# A nanobody on the strands and loops of PqqD

Let's begin with a methionine. It sits in a loop of our target, beside a set of strands bearing phenylalanines, and the starting nanobody reaches it with both framework and CDR side chains. The target is coenzyme PQQ synthesis protein D (PqqD) from Victivallis vadensis, possibly just one domain of it.

Here is the target: MKPKLTVMFREEPDRTGFLFDMDSGASVVLNRTGCFLWKLLEAGTPPGELPGRLAEACGGALPPSAAAETEAFLNSLRQGGWIGE

And here is the starting nanobody, our binder: QVQLQESGGGLVQAGGSLRLSCAASEHISGLFAMGWFRQAPGKEREFVAAIRVSDGRTYYADSVKGRFTISRDNAKRTQYLQMSSLKPEDTAVYYCAALAPPPGGRRYDMRNYWGQGTQVTVSS

In silico complex, binder last:
């Protein structure tokens, strides 16, 4: 699973950001967690490692729902057309 | 109004090279990325290459990796696509694109700006 090649990411100083697709013109806003996870996907991080990487970034204090929230985020990316093959 | 102008297209034999240029007529406020798409007769437009303005990161379609190189001269507001080892399958109209918000637009209100296209024909 990796970002679609036409998708550009911009992070703002407050660590939120957005995605923009050069082909379709679509855009979506990402919160801080979304930006963190997106950068990992851009770097080639396997999706199964994402909850663990999020936990590391939070100092090991991961909310009980973190795996479910990560999966929901990945599903929203797929449904929105942000993921390539 | 900002206009994008492509140049450098033409007829070339397979194995040859061409360099496409794309110049903006004026400064584009908030320019985020520039790139190239192409469309062959009877086919959908496809992505070729892009460069992100903030850090110069480049992106390539798999079909052109290792053969095409995108670059940008910020002082001239010009981007280039160096095409090498050209194949008949590369025959298409090549469109320059720019991504920026409209004047006064919100940060998520990005727009595509397109050039008129330049024909590249690769003969066998």
């Amino acid at each position: 699973m990796k970002p679609k090649l036409t998708v550009m990411f911009r992070e703002e100083p407050d660590r939120t950001g957005f995605l923009f697709d050069m082909d379709s013109g679509a855009s979506v806003v990402l919160n801080r967690t979304g930006c963190f996870l997106w950068k990992l996907l851009e770097a080639g991080t396997p999706p199964g490692e994402l909850p663990g990487r999020l936990a590391e970034a939070c100092g090991g204090a991961l909310p009980p729902s973190a795996a479910a929230e990560t999966e929901a985020f990945l599903n929203s990316l797929r449904q929105g057309g942000w993921i390539g093959e | 109004q900002v206009q994008l102008q492509e140049s450098g297209g033409g007829l070339v034999q397979a194995g040859g090279s061409l360099r496409l240029s794309c110049a903006a007529s004026e400064h584009i406020s908030g320019l985020f990325a520039m790139g190239w798409f192409r469309q062959a007769p009877g086919k959908e437009r496809e992505f070729v290459a892009a460069i992100r303005v903030s850090d110069g990161r480049t992106y390539y379609a798999d079909s052109v990796k290792g053969r095409f190189t995108i670059s940008r001269d910020n002082a001239k507001r010009t981007q280039y696509l160096q095409m090498s080892s050209l194949k008949p399958e590369d025959t298409a109209v090549y469109y320059c694109a720019a991504l920026a918000p409209p004047p006064g637009g919100r940060r998520y209100d990005m727009r595509n700006y397109w050039g008129q296209g330049t024909q590249v024909t690769v003969s066998s």

I number each chain sequentially, without an antibody scheme. Every structure and binding effect here is a model prediction, and experiments might show something different.

That methionine is the target's M22. The binder's CDR1 lies against the target's M8 and R10, CDR3 covers the target's F18 and F20, and framework R45 forms a salt bridge with the target's D23. Each step mutates the binder and is compared with the best design so far, which I call the reference.

## CDR1 and CDR3 on the target's strands

Step 1. Should the binder carry F32R+G35N+R57K, its affinity is predicted to fall. In the reference, CDR1's F32 rests against the target's M8 and R10, G35 grazes the target's M22, and CDR2's R57 brushes the target's E42. The variant cannot be placed reliably. An arginine beside the target's R10 could be repelled, but with three mutations we cannot assign blame.

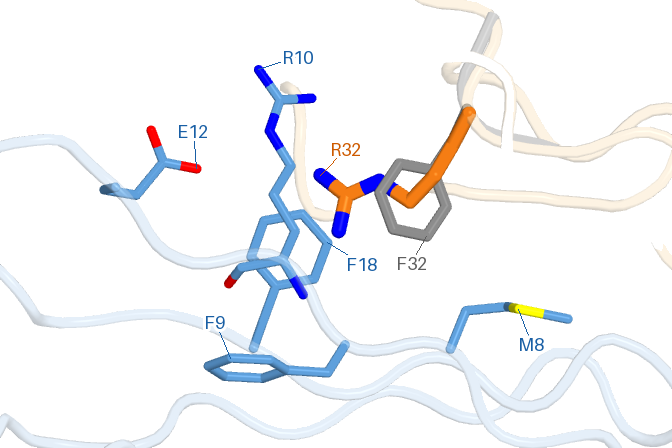
F32R, laid onto the earlier pose, with the old side chain gray, the new one orange and the target's M8, R10 and their neighbors blue. The close-ups each come from a single predicted structure, whose polar contacts are dashed; the text counts only contacts that most of the models share.

Step 2. Y108R appears inconsequential for predicted binding. This CDR3 position trades tyrosine's contact with the target's V29 for one with the target's F18, while the binder's N112 settles against the target's M22. Arginine can lie along an aromatic ring, so the exchange may simply be even. We keep the reference.

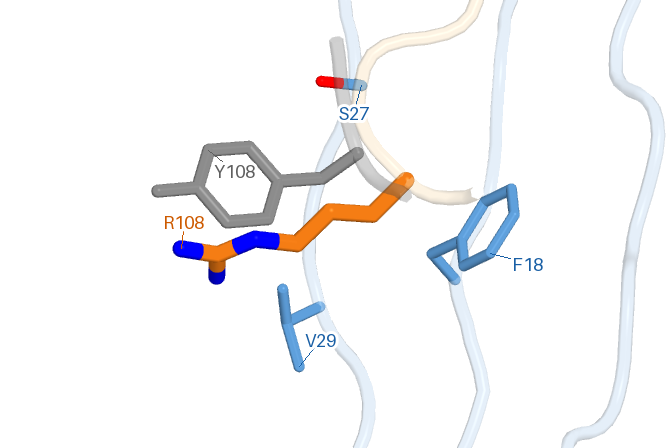
Y108R with the target's F18, S27 and V29.

Step 3. For the L99W variant, modelled affinity stays about level. Tryptophan at this CDR3 position meets the target's F20 and M22, as leucine does. Around that methionine, the binder's F47 gains contact, F37 loses it, and N112 gives up its hydrogen bond to the target backbone. The extra bulk seems only to reshuffle the packing, and we leave it behind.

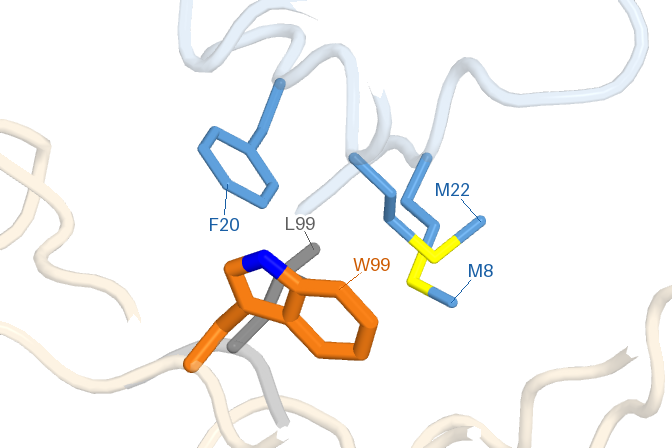
L99W with the target's M8, F20 and M22.

Step 4. Should the binder carry F32D+R52K+R57H, its affinity is expected to fall. The mutations remove the ring lying on the target's M8 and R10, and replace two CDR2 arginines: R52, which hydrogen-bonds to the backbone of the target's F9, and R57, near the target's E42. No dependable complex emerges, and any of the three could be responsible.

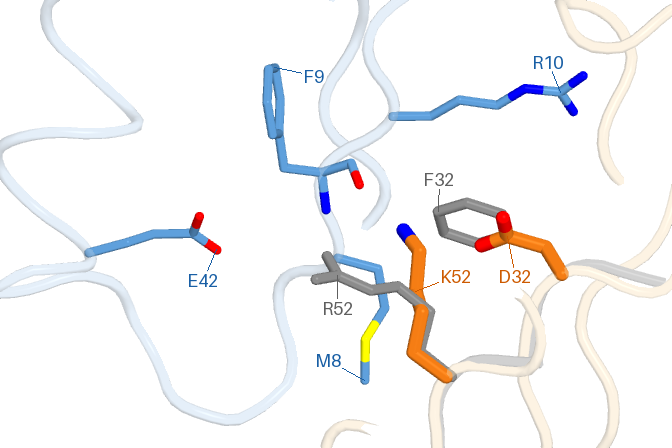
F32D+R52K, laid onto the earlier pose, with the target's M8, F9, R10 and E42.

Step 5. L99I appears to make little difference to predicted binding. Isoleucine keeps leucine's contacts with the target's F20 and M22, as we might expect from an equally large, equally greasy side chain. The reference stands.

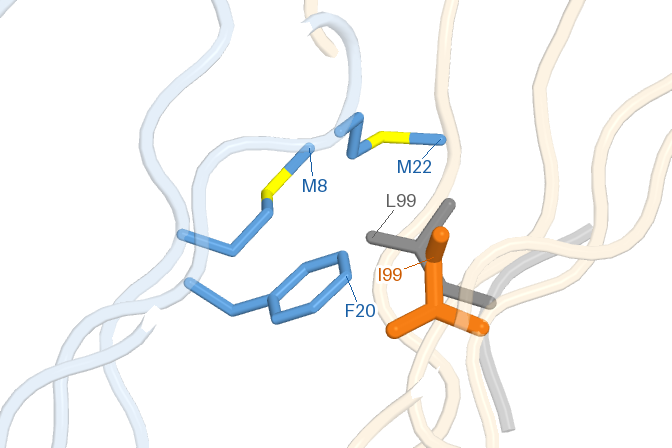
L99I with the target's M8, F20 and M22.

Step 6. For the L99R variant, computed affinity falls. Leucine's contact with the target's F20 and M22 gives way to an uncertain pose. My inference is that this nonpolar patch offers too little to compensate a buried charge.

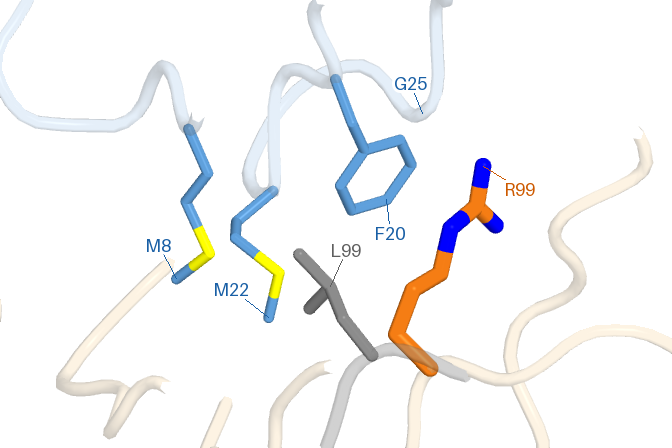
L99R with the target's M8, F20, M22 and G25.

Step 7. Should the binder carry F32D alone, its predicted affinity falls. You might imagine aspartate pairing with the target's R10, yet the model finds no convincing placement. Phenylalanine also covers the target's M8, and a short carboxylate is probably a poor substitute there. So this mutation does harm even without its partners from step 4.

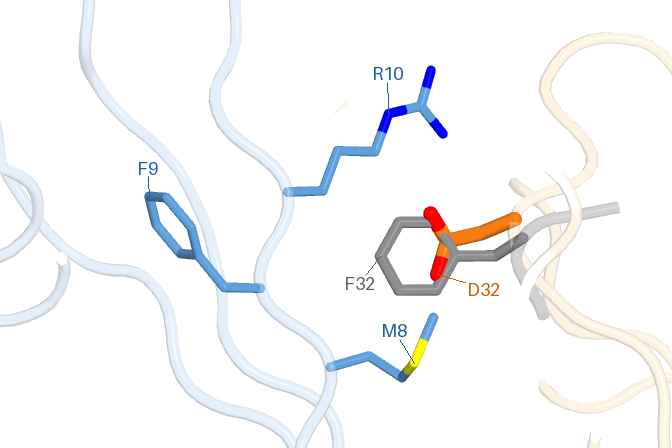
F32D with the target's M8, F9 and R10.

## Around the target's M22 and M8

Step 8. N112V appears beneficial to predicted binding. Asparagine at this CDR3 position hydrogen-bonds to the backbone of the target's M22, whereas valine nestles against that residue and the target's F20. Notice that we lose a hydrogen bond and still gain, perhaps because water satisfies an amide just as well, while valine covers exposed nonpolar surface. N112V enters the reference.

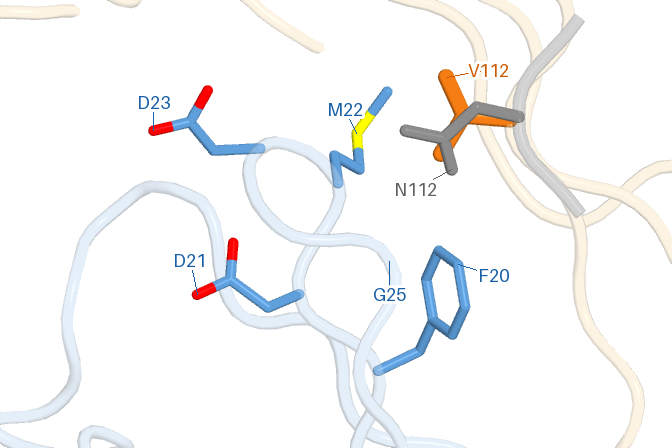
N112V with the target's F20, M22 and D23.

Step 9. For the F32L+Y59H+Y108R variant, modelled affinity rises. Leucine keeps the contacts that phenylalanine now makes with the target's M8, F9 and R10. In CDR2, histidine retains tyrosine's contact with the target's M8 and adds both packing against the target's L5 and a hydrogen bond to its backbone. R108 keeps the target's F18 but lets go of V29.

Nearby, the backbones of the binder's G30 and L31 gain hydrogen bonds to the target's R10, and R52 forms a salt bridge with the target's E42, although R107 loses contact with the target's E12. Smaller side chains may let the loops seat more closely. Y108R alone was neutral earlier, but we cannot divide the credit, and all three are carried forward.

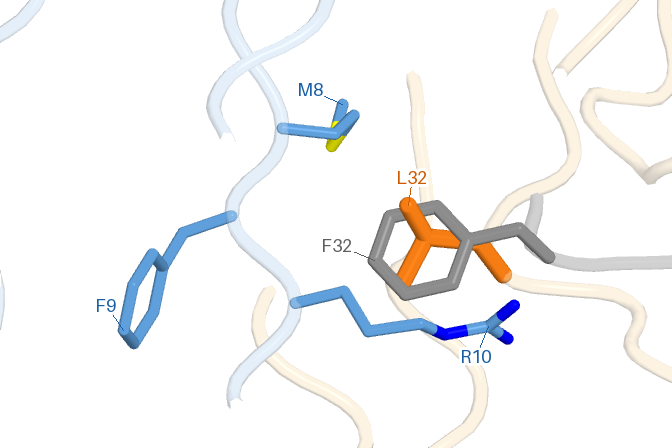
F32L with the target's M8, F9 and R10.

Step 10. Should the binder carry L32K, its affinity is predicted to drop sharply. Leucine's seat on the target's M8, F9 and R10 gives way to no trustworthy pose. Lysine brings a positive charge toward a methionine and an arginine, and presumably neither welcomes it.

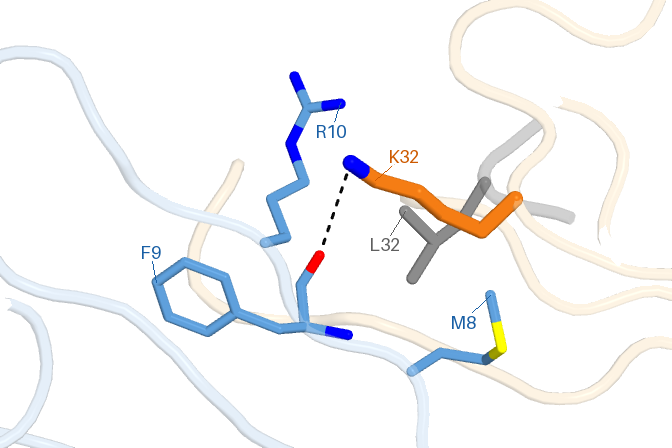
L32K with the target's M8, F9 and R10.

Step 11. L31P appears roughly neutral for predicted binding. Proline, which lacks a backbone NH, makes no lasting contact, and the hydrogen bonds from the binder's positions 30 and 31 to the target's R10 both disappear. The binder's M110 and V112 also lose touch with the target's F18 and F20, respectively. The contacts don't explain why this costs so little. We keep L31.

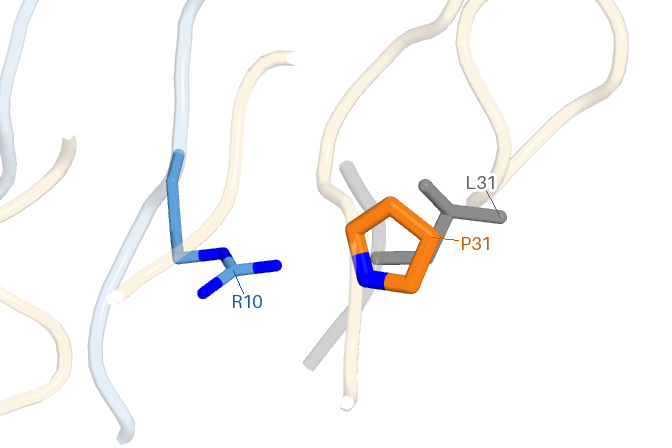
L31P with the target's R10.

Step 12. For the L32R+G35Q+L99P variant, computed affinity falls steeply. Two leucines go, one from the target's M8, F9 and R10, the other from its M8, F20 and M22, and a side chain appears where glycine skims that last methionine. The pose becomes unreliable. Charge, crowding and proline's backbone constraint are all plausible causes.

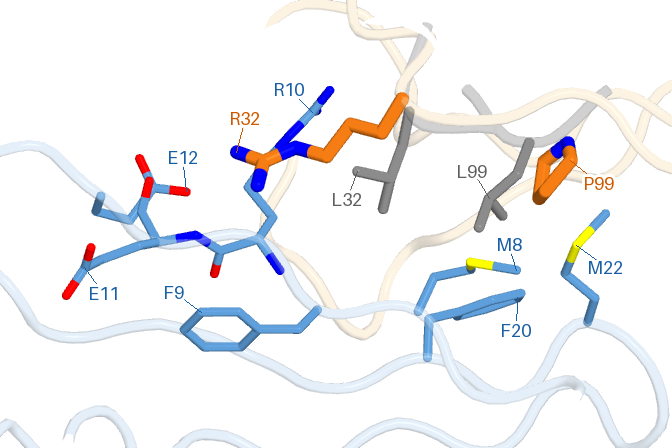
L32R+L99P, laid onto the earlier pose, with the target's M8, R10, F20 and M22.

Step 13. Should the binder carry L99V, its affinity is expected to rise substantially. Leucine here reaches the target's M8, F20 and M22. Valine keeps the latter two, and the binder's R52 now lies against the target's M8. A shorter side chain may let the surfaces fit more snugly. But isoleucine and tryptophan were both tolerated in an earlier background, so smaller is not simply better, and these modest contact changes don't fully explain the gain. L99V joins the reference.

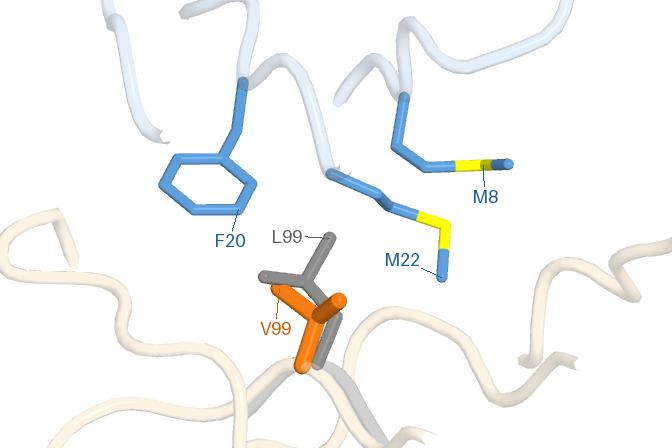
L99V with the target's M8, F20 and M22.

## The center of the face and its polar rim

Step 14. L32D appears strongly detrimental to predicted binding. This time aspartate does form a salt bridge with the target's R10. But leucine's packing against the target's M8 and R10 is gone, as are the binder's L31 hydrogen bond to that arginine, R52's contact with the target's M8, and R57's hydrogen bond to the target's E42 backbone. The ion pair seems a poor trade for nonpolar cover.

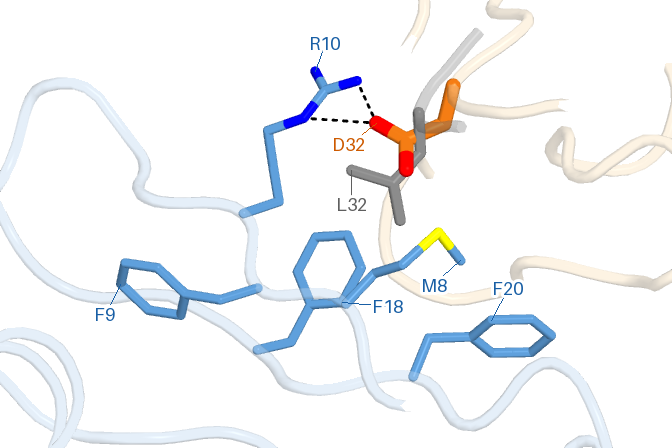
L32D with the target's M8, R10, F18 and F20.

Step 15. For the G30T+G35R+H59Y variant, modelled affinity falls a long way. In the reference, G30's backbone bonds to the target's R10, G35 sits just off the target's M22, and H59 holds the target's L5 and M8. The variant has no credible pose. Replacing glycines can strain a backbone or crowd an interface, but we cannot separate those effects from losing histidine.

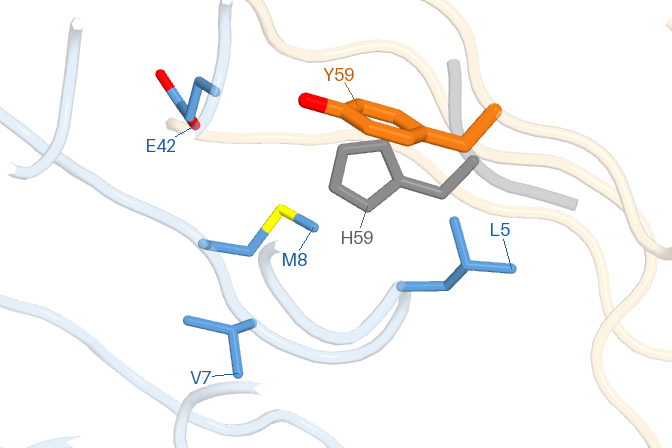
H59Y with the target's L5, V7, M8 and E42.

Step 16. Should the binder carry G35D, its predicted affinity falls sharply. Glycine only grazes the target's M22, while aspartate hydrogen-bonds to the target's S27, with the binder in a different pose. I infer that the original arrangement has little room for a polar side chain here, which would fit the asparagine, glutamine and arginine combinations too. A residue with hardly any contact can still matter.

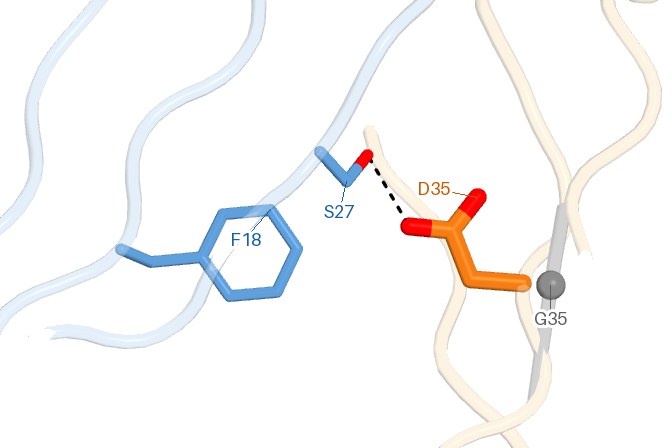
G35D, with the old binder laid onto the new pose, beside the target's F18 and S27.

Step 17. R52K+R57K+R108Q appears detrimental to predicted binding. K52 bonds to the backbone of the target's F9, but loses arginine's contact with the target's M8 and salt bridge to E42. K57 merely brushes that glutamate, where arginine lay against it and bonded to its backbone. Q108 gives up the target's F18 and a hydrogen bond to T16, and just skims the target's S27. The lysines preserve charge, so arginine's reach and flat end may matter, though no mutation is isolated.

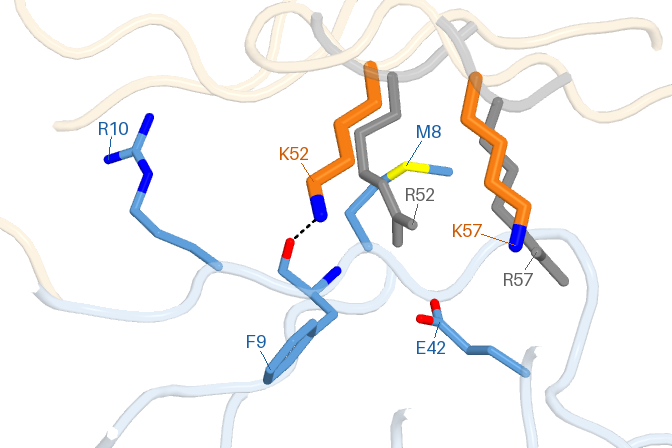
R52K+R57K with the target's M8, F9, R10 and E42.

Step 18. For the G30P+L32M+R107Y variant, computed affinity falls. Methionine extends leucine's contacts to the target's F9, F18 and F20. In CDR3, tyrosine lies against the target's R10 and F18, removing a clash of like charges with R10 but also a salt bridge to the target's E12. The binder's R57 gains a salt bridge to the target's E42, while positions 30 and 31 lose their hydrogen bonds to its R10. Those bonds vanished harmlessly in step 11, so the cause remains open. Broader contact is no guarantee.

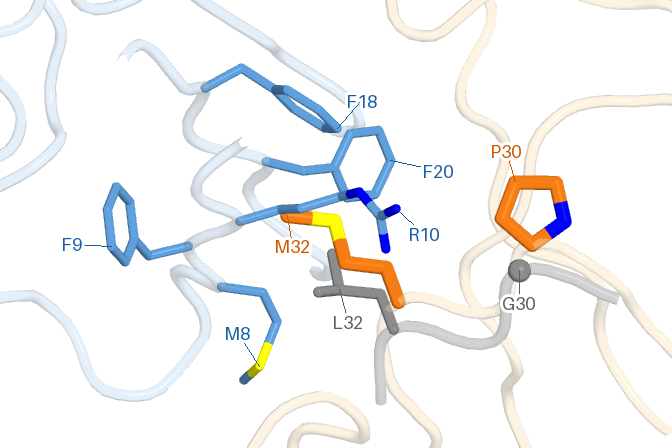
L32M+G30P with the target's M8, R10, F18 and F20.

Step 19. Should the binder carry L32F+H59Y+M110F, its affinity is predicted to fall greatly. F32 touches the target's M8, F9 and R10, and CDR3's F110 meets the target's F18 and F20, as methionine did. Y59 keeps the target's M8 but loses L5. The binder's R57 gains a salt bridge to the target's E42, but both CDR1 hydrogen bonds to its R10 go, as does R52's contact with its M8. This roughly mirrors step 9 and suggests that bulkier rings hold the loops away, though M110F may contribute.

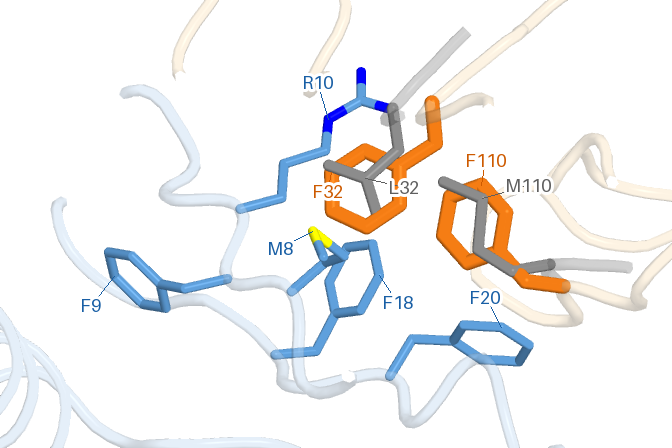
L32F+M110F with the target's M8, R10, F18 and F20.

## The interface as a whole

The best design comes from step 13 and carries F32L+Y59H+L99V+Y108R+N112V. Its interface is modelled with confidence, and its predicted binding is far better than the starting nanobody's.

Here is its sequence: QVQLQESGGGLVQAGGSLRLSCAASEHISGLLAMGWFRQAPGKEREFVAAIRVSDGRTHYADSVKGRFTISRDNAKRTQYLQMSSLKPEDTAVYYCAAVAPPPGGRRRDMRVYWGQGTQVTVSS

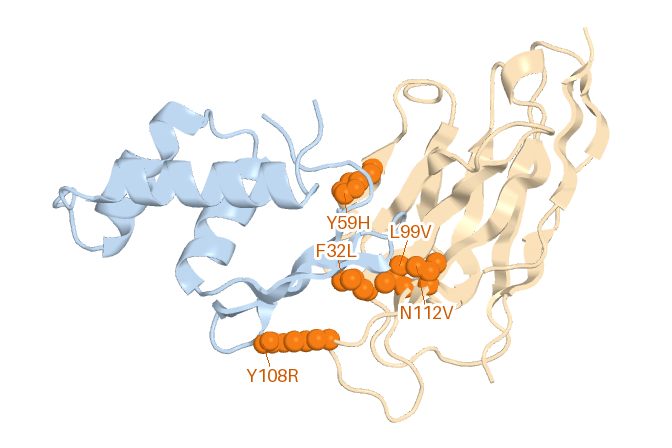
The final complex, with the target pale blue, the binder pale orange and the side chains that differ from the start as orange spheres.

So what does this target want? The predictions favor compact nonpolar side chains over its M8, F20 and M22: valine at the binder's positions 99 and 112, leucine at 32, and glycine kept at 35. The binder's M110 covers the target's F18 and F20, while framework F37, R45 and F47, never mutated here, hold the target's loops.

Around that center, they favor histidine at the binder's position 59 against the target's L5, and arginines at 52 and 57 facing the target's E42, though this evidence comes from combined mutations. The binder's position 108 accepts tyrosine or arginine.

They disfavor either charge at the binder's position 32, arginine at 99, and polar side chains at 35, even when a new salt bridge or hydrogen bond is on offer.